# A minibinder against a Zixibacteria rubrerythrin domain

An arginine projecting from a target helix sat in the middle of this site, where both helices of a 69-residue minibinder reached it. The target was a rubrerythrin diiron-binding domain-containing protein from unclassified candidate division Zixibacteria, possibly a single domain of it. All structures and binding effects described here came from computer modelling, not from measurement.

Target sequence: MSEDILKDKALLLKSAIKSEIDGFTFYDLLSRRTENADAKRRLENLRNDEARHRATLMDIYKKVVGGEIGALPEEGVGPLQKAFADGKLKKFNSEIEYINLAIDAELEAVKFYKEGADVIEDKGFKKIMIEMAEEEHGHYEILMAEREALSGNYFWFSSDGTSPMED

Starting binder: SIEAVKAALKEANEAFNDLAMKYIKAKNDDDDDEEEKEELLKQMEKVVSYESKLKKKYLKLKKEEDDSQ

Predicted starting complex, target first:
Amino acid sequence: MSEDILKDKALLLKSAIKSEIDGFTFYDLLSRRTENADAKRRLENLRNDEARHRATLMDIYKKVVGGEIGALPEEGVGPLQKAFADGKLKKFNSEIEYINLAIDAELEAVKFYKEGADVIEDKGFKKIMIEMAEEEHGHYEILMAEREALSGNYFWFSSDGTSPMED
Amino acid sequence: SIEAVKAALKEANEAFNDLAMKYIKAKNDDDDDEEEKEELLKQMEKVVSYESKLKKKYLKLKKEEDDSQ
């Protein structure tokens, strides 16, 4: 996480909010494409957690910075924003590629919230940031388990027996 | 044929990814065009439905190929 973001509470909170919006969008789109009922439900739960995180961060912004949030950063801090900007999703051919991107995003979120907690002085907000880091680590664990299942012939996007991708 | 279905599945995957990128861009724009975003979601749903039908056809053709040995 860049030092400039840590020095500016408004930019830190806006960057976090943008990251949560991108995470919501990513999991929402994955869930819509996912036919396996258990995998779909888990993706929807991750999506919903991102929405709760966004709401919490917006409340923190209002109390810490005040006023309307305004424009969010176009270029985010995490791998999802970079992948969206680069058009990386157009090239994905397998469920593994989507889940690896999600894992990277969750690990960056854990790091982001831990570093944010170190620089936020308010004890209540510091505790909230630590709790969010713990939730994002839980997301990482869920995604790691899903990746392991995919290696064992479990598929998100299709029923058993269908190859997810050619070539 | 199985090859035709595989090619169609590849095309459906690309179509979904293209629509997803357009949807992401629309969500990021300052222009709050809810009709555009809803239309993109609708188009993605159609691609997912089509993809599902292709997967079923692939499985049927693959089973017939295996059973014909």

The central residue was target Arg33. In the starting model, binder Asn13 hydrogen-bonded to it, Glu51 formed a salt bridge with it, and Phe16 and Val48 lay against it. Nearby, target Leu29, Phe84 and Leu89 offered nonpolar surface. Each design applied a few swaps to the incumbent, the best binder up to that point, and was compared with it. Swaps always refer to binder residues.

## Arg33 and the far end of helix 1

Design 1, p.Asn13Glu + p.Glu51Gln + p.Leu59Ile, was predicted to bind far worse than the starting binder. Asn13 in helix 1 had hydrogen-bonded to target Arg33 and the Phe92 backbone. In helix 2, Glu51 had paired with Arg33, and Leu59 had rested on target Thr162. No reliable pose emerged, so the new contacts were unknown. Glutamate lacks the hydrogen-bond donor of asparagine and glutamine cannot form a salt bridge, so either change might have disturbed the polar center.

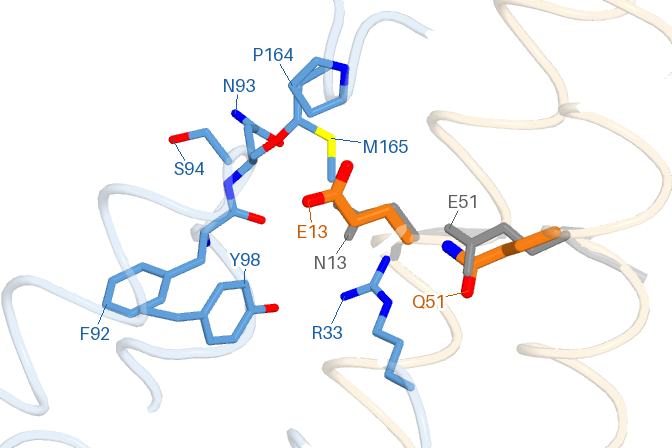
The p.Asn13Glu + p.Glu51Gln swaps overlaid on the earlier pose near target Arg33, Phe92 and Tyr98, with old side chains gray, new ones orange and target residues blue. Dashes in these pictures mark polar contacts in a single prediction; some don't hold up in repeat predictions, and the text doesn't count them.

Design 2, p.Asn28Tyr + p.Glu51Gln, was also expected to hurt badly. It replaced Asn28, which had hydrogen-bonded to target Lys18 from the far end of helix 1, with a bulky ring, and again removed the charge facing Arg33. The model could not place this binder with confidence, and the two effects could not be separated.

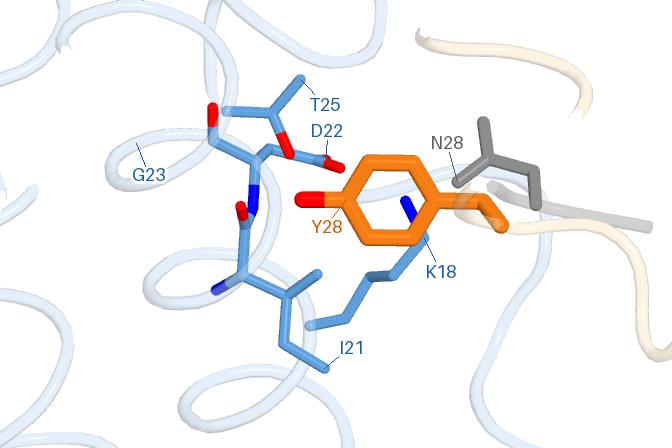
The p.Asn28Tyr swap overlaid on the earlier pose beside target Lys18, Ile21, Asp22 and Thr25.

Design 3, p.Lys27Val + p.Asn28Arg, was computed to be favorable and became the incumbent. Lys27 had hydrogen-bonded to target Thr25, whereas valine only grazed Thr25 and Ile21. Arg28 gave up the hydrogen bond to target Lys18 and sat near that like charge, but it formed a salt bridge with Asp22 and lay against Phe84. Binder Asn17 also gained a hydrogen bond to Arg33. Arginine's length and flat, charged tip plausibly suited a spot with both an acid and an aromatic ring, although neither swap was tried alone.

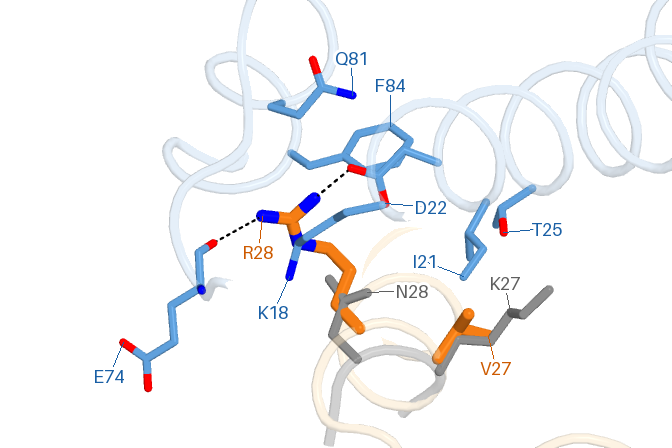
The p.Lys27Val + p.Asn28Arg swaps with target Lys18, Asp22, Thr25 and Phe84.

Design 4, p.Lys10Gln + p.Ile24Asp + p.Arg28Thr, was predicted to bind much worse than the new incumbent, and it yielded no dependable pose. Lys10 had merely brushed target Ser159, but Ile24 had packed against Leu29 and Phe84. An aspartate there would put a charge on nonpolar surface, a likely cost. Threonine at 28 was also probably too short to reach Asp22 and Phe84 as arginine had.

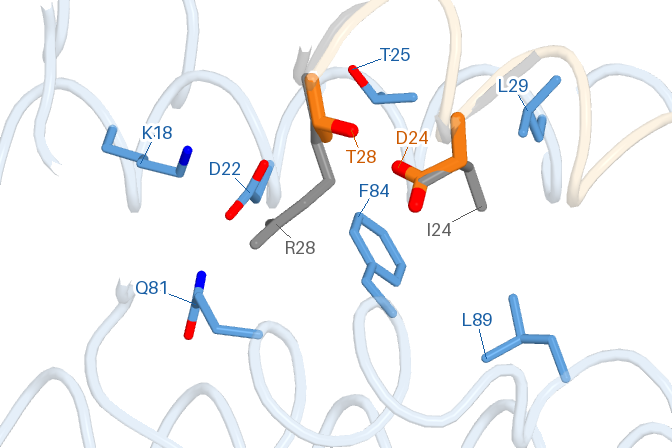
The p.Ile24Asp + p.Arg28Thr swaps overlaid on the earlier pose near target Asp22, Leu29 and Phe84.

## Helix 2 opposite Arg33

Design 5, p.Val48Thr + p.Glu51Lys, was computed to be strongly unfavorable. Thr48 kept valine's packing on target Arg33 and added a hydrogen bond to the Arg32 backbone. Lys51 replaced the salt bridge to Arg33 with a like-charge approach and paired with target Asp167 instead. The binder shifted, and its Asn17, Met21 and Ser52 lost their contacts with Arg33, Phe84 and Glu35, respectively. The charge reversal may have prompted the shift in this setting, but it was not isolated.

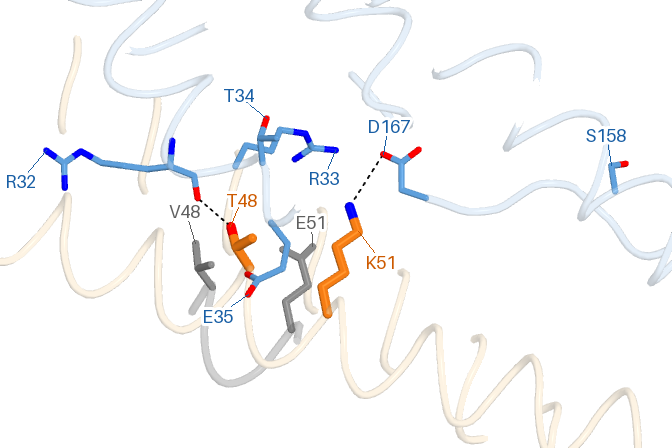
The p.Val48Thr + p.Glu51Lys swaps with target Arg32, Arg33 and Asp167.

For design 6, p.Tyr23Phe + p.Glu51Phe + p.Lys55Phe, much worse binding was predicted. Tyr23 had lain on target Thr25 and Leu29, Glu51 had paired with Arg33, and Lys55 had rested against Phe157. Phenylalanine can pack against arginine or another ring, but no trustworthy pose showed it doing so here. Exchanging two charged residues on helix 2 for large rings may have been a poor fit for this partly polar surface.

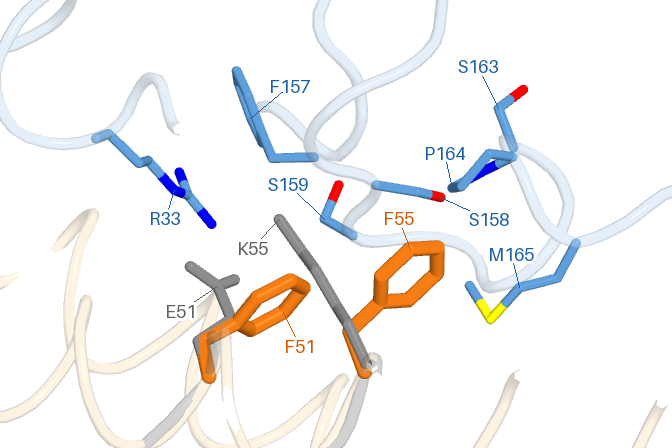
The p.Glu51Phe + p.Lys55Phe swaps overlaid on the earlier pose near target Arg33 and Phe157.

Design 7, p.Asp31Ser + p.Glu51Lys, was expected to hurt severely, and its placement was uncertain. Asp31 sat in the loop between the binder's helices and had no steady contact with the target. Suspicion therefore fell on Lys51, which put a positive charge where glutamate had met Arg33, although an effect on the loop could not be excluded.

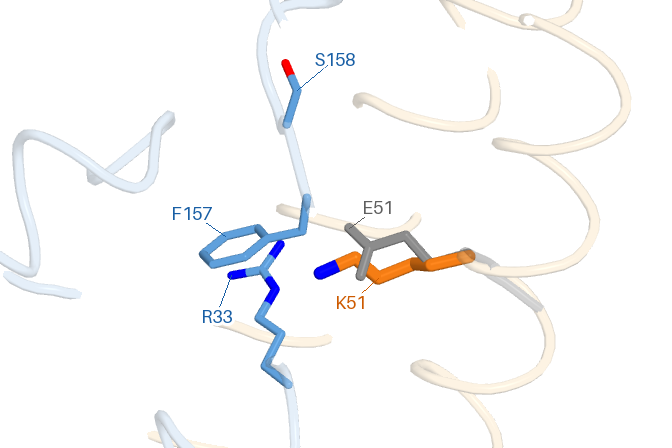
The p.Glu51Lys swap overlaid on the earlier pose near target Arg33, Phe157 and Ser158.

## Helix 1 along Arg33, Phe92 and Phe84

Design 8, p.Phe16Tyr + p.Arg28Glu + p.Ser52Ala, was predicted to bind worse, and in a different pose. Phe16 had lain on target Arg33, whereas Tyr16 hydrogen-bonded to Asp22 and packed against Gln81 and Phe84. Glu28 left the Asp22 and Phe84 patch for a salt bridge with target Arg54. Ala52 lost serine's hydrogen bond to Glu35 and had no steady partner. Repulsion between Glu28 and Asp22 could have discouraged the old arrangement, and the new contacts apparently did not compensate.

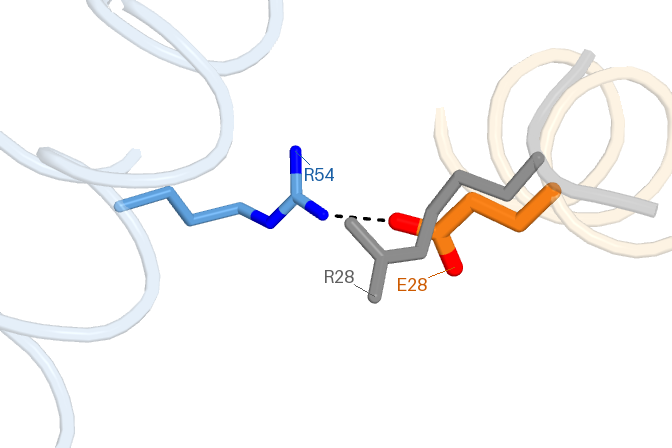
The p.Arg28Glu swap beside target Arg54, with the old binder overlaid on the new pose.

Design 9, p.Asn13Ile + p.Val48Thr + p.Ser52Ala, was computed to be unfavorable. Ile13 could not make asparagine's hydrogen bonds to target Arg33 and the Phe92 backbone, and only skimmed those residues. Thr48 packed on Arg33 as valine had, Ala52 made faint contact with Glu35, and binder Asn17 lost its bond to Arg33. Putting a nonpolar group among polar partners at position 13 seemed the likeliest cost.

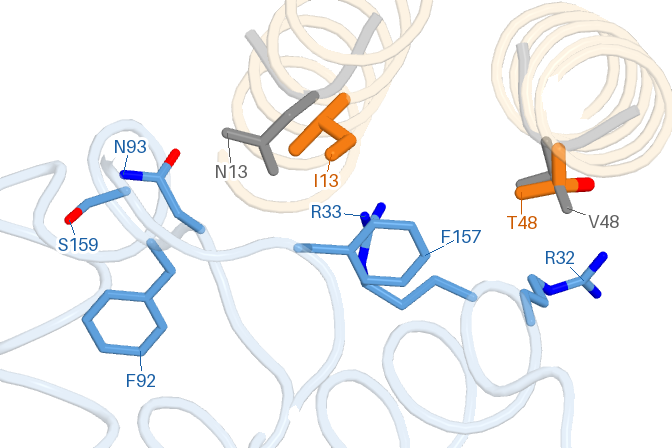
The p.Asn13Ile + p.Val48Thr swaps with target Arg32, Arg33, Phe92 and Asn93.

Design 10, p.Asn13Gln + p.Arg28Lys + p.Glu51Gln, was expected to hurt greatly. Each swap looked conservative, yet no credible pose remained. Glutamine carries its amide one carbon farther out than Asn13, perhaps too far to bridge target Arg33 and Phe92. Lysine lacks the flat tip that Arg28 had near Asp22 and Phe84, and Gln51 removed the charge facing Arg33. Any of these might have contributed.

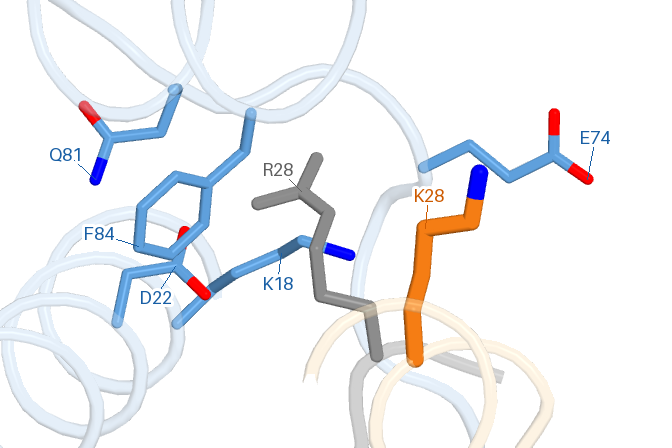
The p.Arg28Lys swap overlaid on the earlier pose near target Lys18, Asp22 and Phe84.

Design 11, p.Asn13Leu + p.Tyr23Asp, was computed to be highly unfavorable and could not be positioned reliably. Leucine resembles asparagine in shape but cannot hydrogen-bond to target Arg33 or Phe92 through its side chain. Aspartate replaced the ring that had covered target Thr25 and Leu29 with a small charged group. Both swaps plausibly mismatched their surroundings.

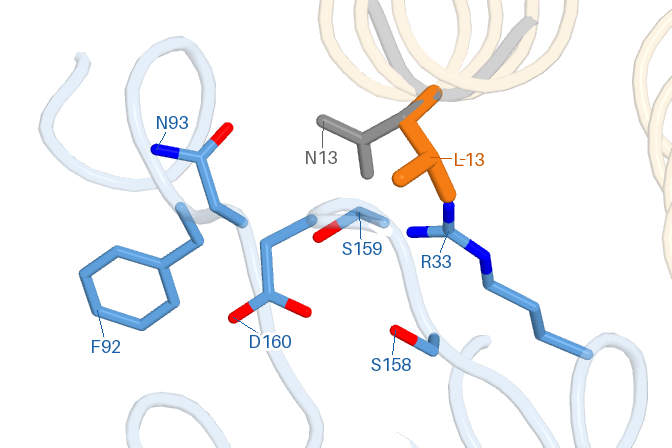
The p.Asn13Leu swap overlaid on the earlier pose near target Arg33, Phe92 and Asn93.

Design 12, p.Met21Arg + p.Ser52Gln + p.Tyr58Phe, was predicted to bind far worse. Met21 had nestled among target Phe84, Gly87, Leu89 and Lys90, whereas Arg21 lost that packing and approached the like charge of Lys90. Gln52 touched Glu35 without serine's hydrogen bond. Tyr58 had grazed target Glu166, while Phe58 packed on Phe157, as binder Lys6 and Leu9 now did too. The damage at position 21 probably outweighed this added packing.

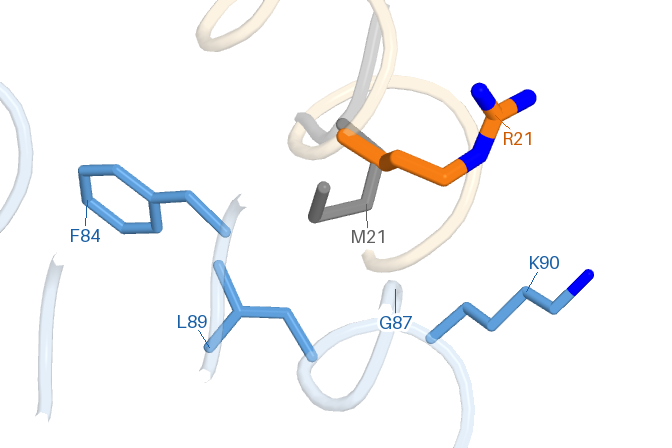
The p.Met21Arg swap with target Phe84, Gly87, Leu89 and Lys90.

A large unfavorable effect was computed for design 13, p.Asn13Leu + p.Ile24Tyr. Leu13 lost the hydrogen bonds to target Arg33 and Phe92 and hardly touched either. Tyr24 kept isoleucine's contact with Phe84 but left Leu29, lying on Asp22 and Thr25 and hydrogen-bonding to Lys18 and Asp22. The pose moved, binder Arg28 lost its salt bridge, Asn17 lost its bond to Arg33, and Lys55 came near Arg33's positive charge. The larger ring may have displaced helix 1 just as its polar anchor was removed.

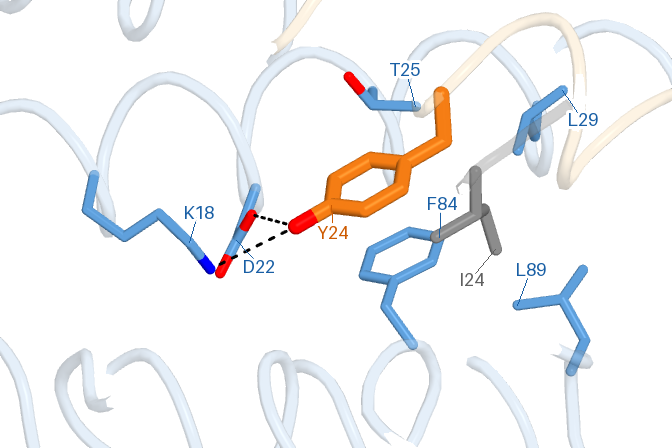
The p.Ile24Tyr swap with target Lys18, Asp22, Thr25, Leu29 and Phe84.

Design 14, p.Asn13His + p.Ser52Ala, was expected to hurt. Histidine preserved the hydrogen bonds to target Arg33 and the Phe92 backbone and also packed on Arg33. Ala52 traded serine's bond to Glu35 for a light touch, and the link from binder Asn17 to Arg33 disappeared. With position 13 still well connected, the contacts did not clearly explain the result.

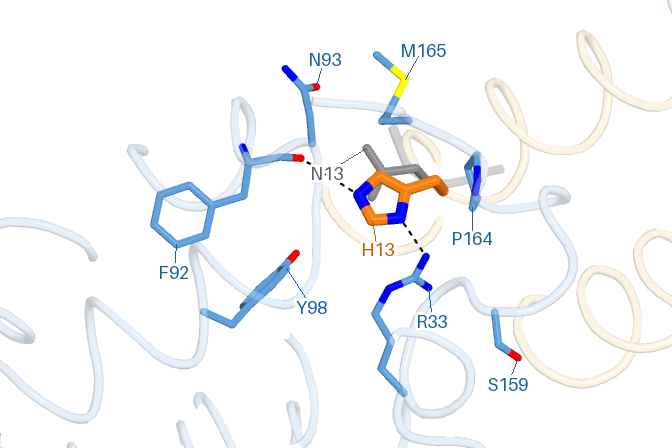
The p.Asn13His swap with target Arg33, Phe92, Asn93 and Tyr98.

## Arg32, Glu35 and the Phe155 and Phe157 patch

Design 15, p.Glu45Asp + p.Val48Thr + p.Ser52Ala, was predicted to bind better and replaced the incumbent. Asp45 kept the salt bridge to target Arg32 with a shorter side chain. Thr48 left Arg33, hydrogen-bonded to the Arg32 backbone and packed on Glu35. Ala52 also packed on Glu35, in place of serine's hydrogen bond. Binder Leu9 gained contact with Phe157, and Phe16 with Arg32 and Tyr98. Meanwhile Asn17 lost Arg33, Met21 lost Phe84, and Arg28 lost its salt bridge to Asp22.

Smaller side chains may have let helix 2 settle more snugly. Thr48 and Ala52 had also appeared together in design 9, which suggested that their value depended on keeping Asn13, adding Asp45, or both.

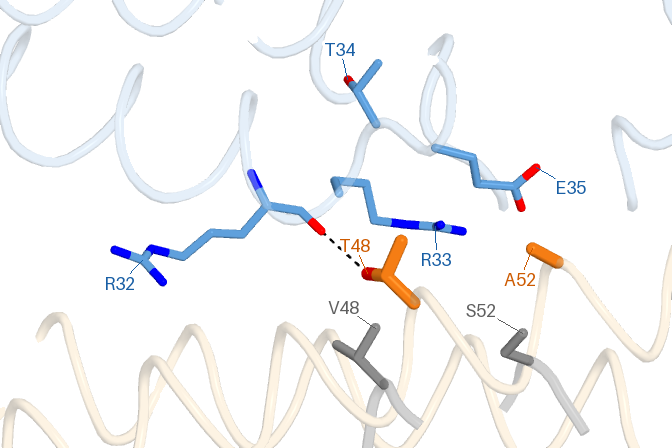
The p.Val48Thr + p.Ser52Ala swaps with target Arg32, Arg33, Thr34 and Glu35.

Design 16, p.Leu9Ile + p.Lys10Leu + p.Glu51Lys, was computed to be about neutral, so the incumbent stayed. Ile9 packed on target Phe155 and Phe157 as leucine had, and Leu10 reached Phe157 where lysine had only brushed Ser159. Lys51 exchanged the Arg33 salt bridge for a like-charge approach. Binder Lys6 gained a hydrogen bond to the Gly161 backbone and Thr48 packed on Arg33, while Asn13 lost its bond to Phe92 and Phe16 left Tyr98.

The contrast with designs 5 and 7 showed that the effect of Lys51 could depend on context. In this incumbent, Glu51 also lay near target Glu35 and Glu95, so relief of that repulsion, or the new packing, may have offset the lost salt bridge.

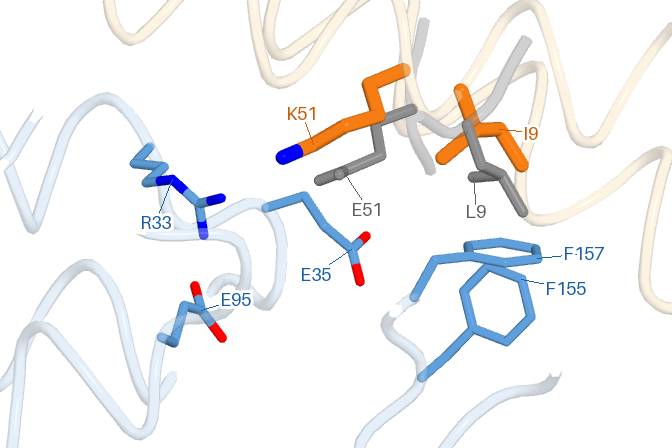
The p.Leu9Ile + p.Glu51Lys swaps with target Arg33, Glu35, Glu95, Phe155 and Phe157.

## The complex as a whole

Design 15 was the best overall, carrying p.Lys27Val + p.Asn28Arg + p.Glu45Asp + p.Val48Thr + p.Ser52Ala. It was predicted to bind far better than the starting binder, with a confidently modelled interface.

Final binder: SIEAVKAALKEANEAFNDLAMKYIKAVRDDDDDEEEKEELLKQMDKVTSYEAKLKKKYLKLKKEEDDSQ

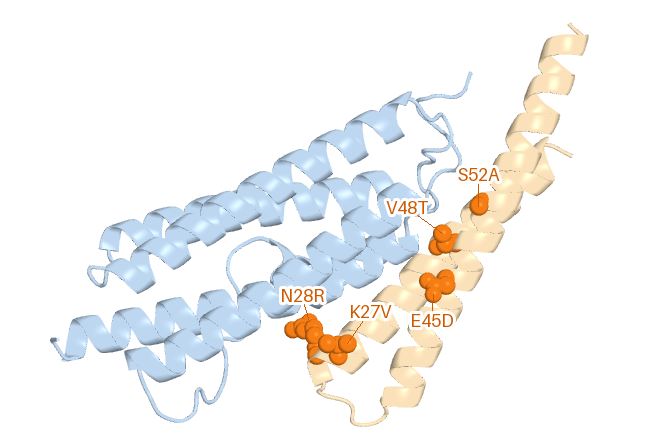
The whole final complex, with the target pale blue, the binder pale orange and side chains that differ from the start as orange spheres.

## What the target wanted from a binder

The predictions favored a polar center with nonpolar packing on either side, though swaps always came in groups and single-position preferences remained inferences. Binder Asn13 bridged target Arg33 and the Phe92 backbone, and every design that replaced it was predicted to bind worse. Asn17, never varied, bonded to Tyr98 and the Leu89 and Phe92 backbone. Glutamate was the safest choice at 51, opposite Arg33, although lysine was tolerated in one setting.

Along helix 1, the models favored hydrophobic or aromatic side chains: Leu9 on target Phe155 and Phe157, Phe16 on Arg32, Arg33 and Tyr98, Met21 on Leu89 and Lys90, Tyr23 on Thr25 and Leu29, and Ile24 on Leu29 and Phe84. Arg28, introduced with Val27, kept its packing on Phe84 even after its salt bridge was gone. On helix 2, they favored a short acid at 45 facing Arg32, combined with small Thr48 and Ala52 against Glu35. Farther along, Lys55 paired with target Glu35 and Glu95, while Tyr58 and Leu59 covered Phe155.

The predictions argued against charges at binder positions 21, 23 and 24, a large ring at 24, a nonpolar residue at 13, and an acid at 28. They also cautioned against trusting a new hydrogen bond or salt bridge when the binder had to move out of its pose to make it.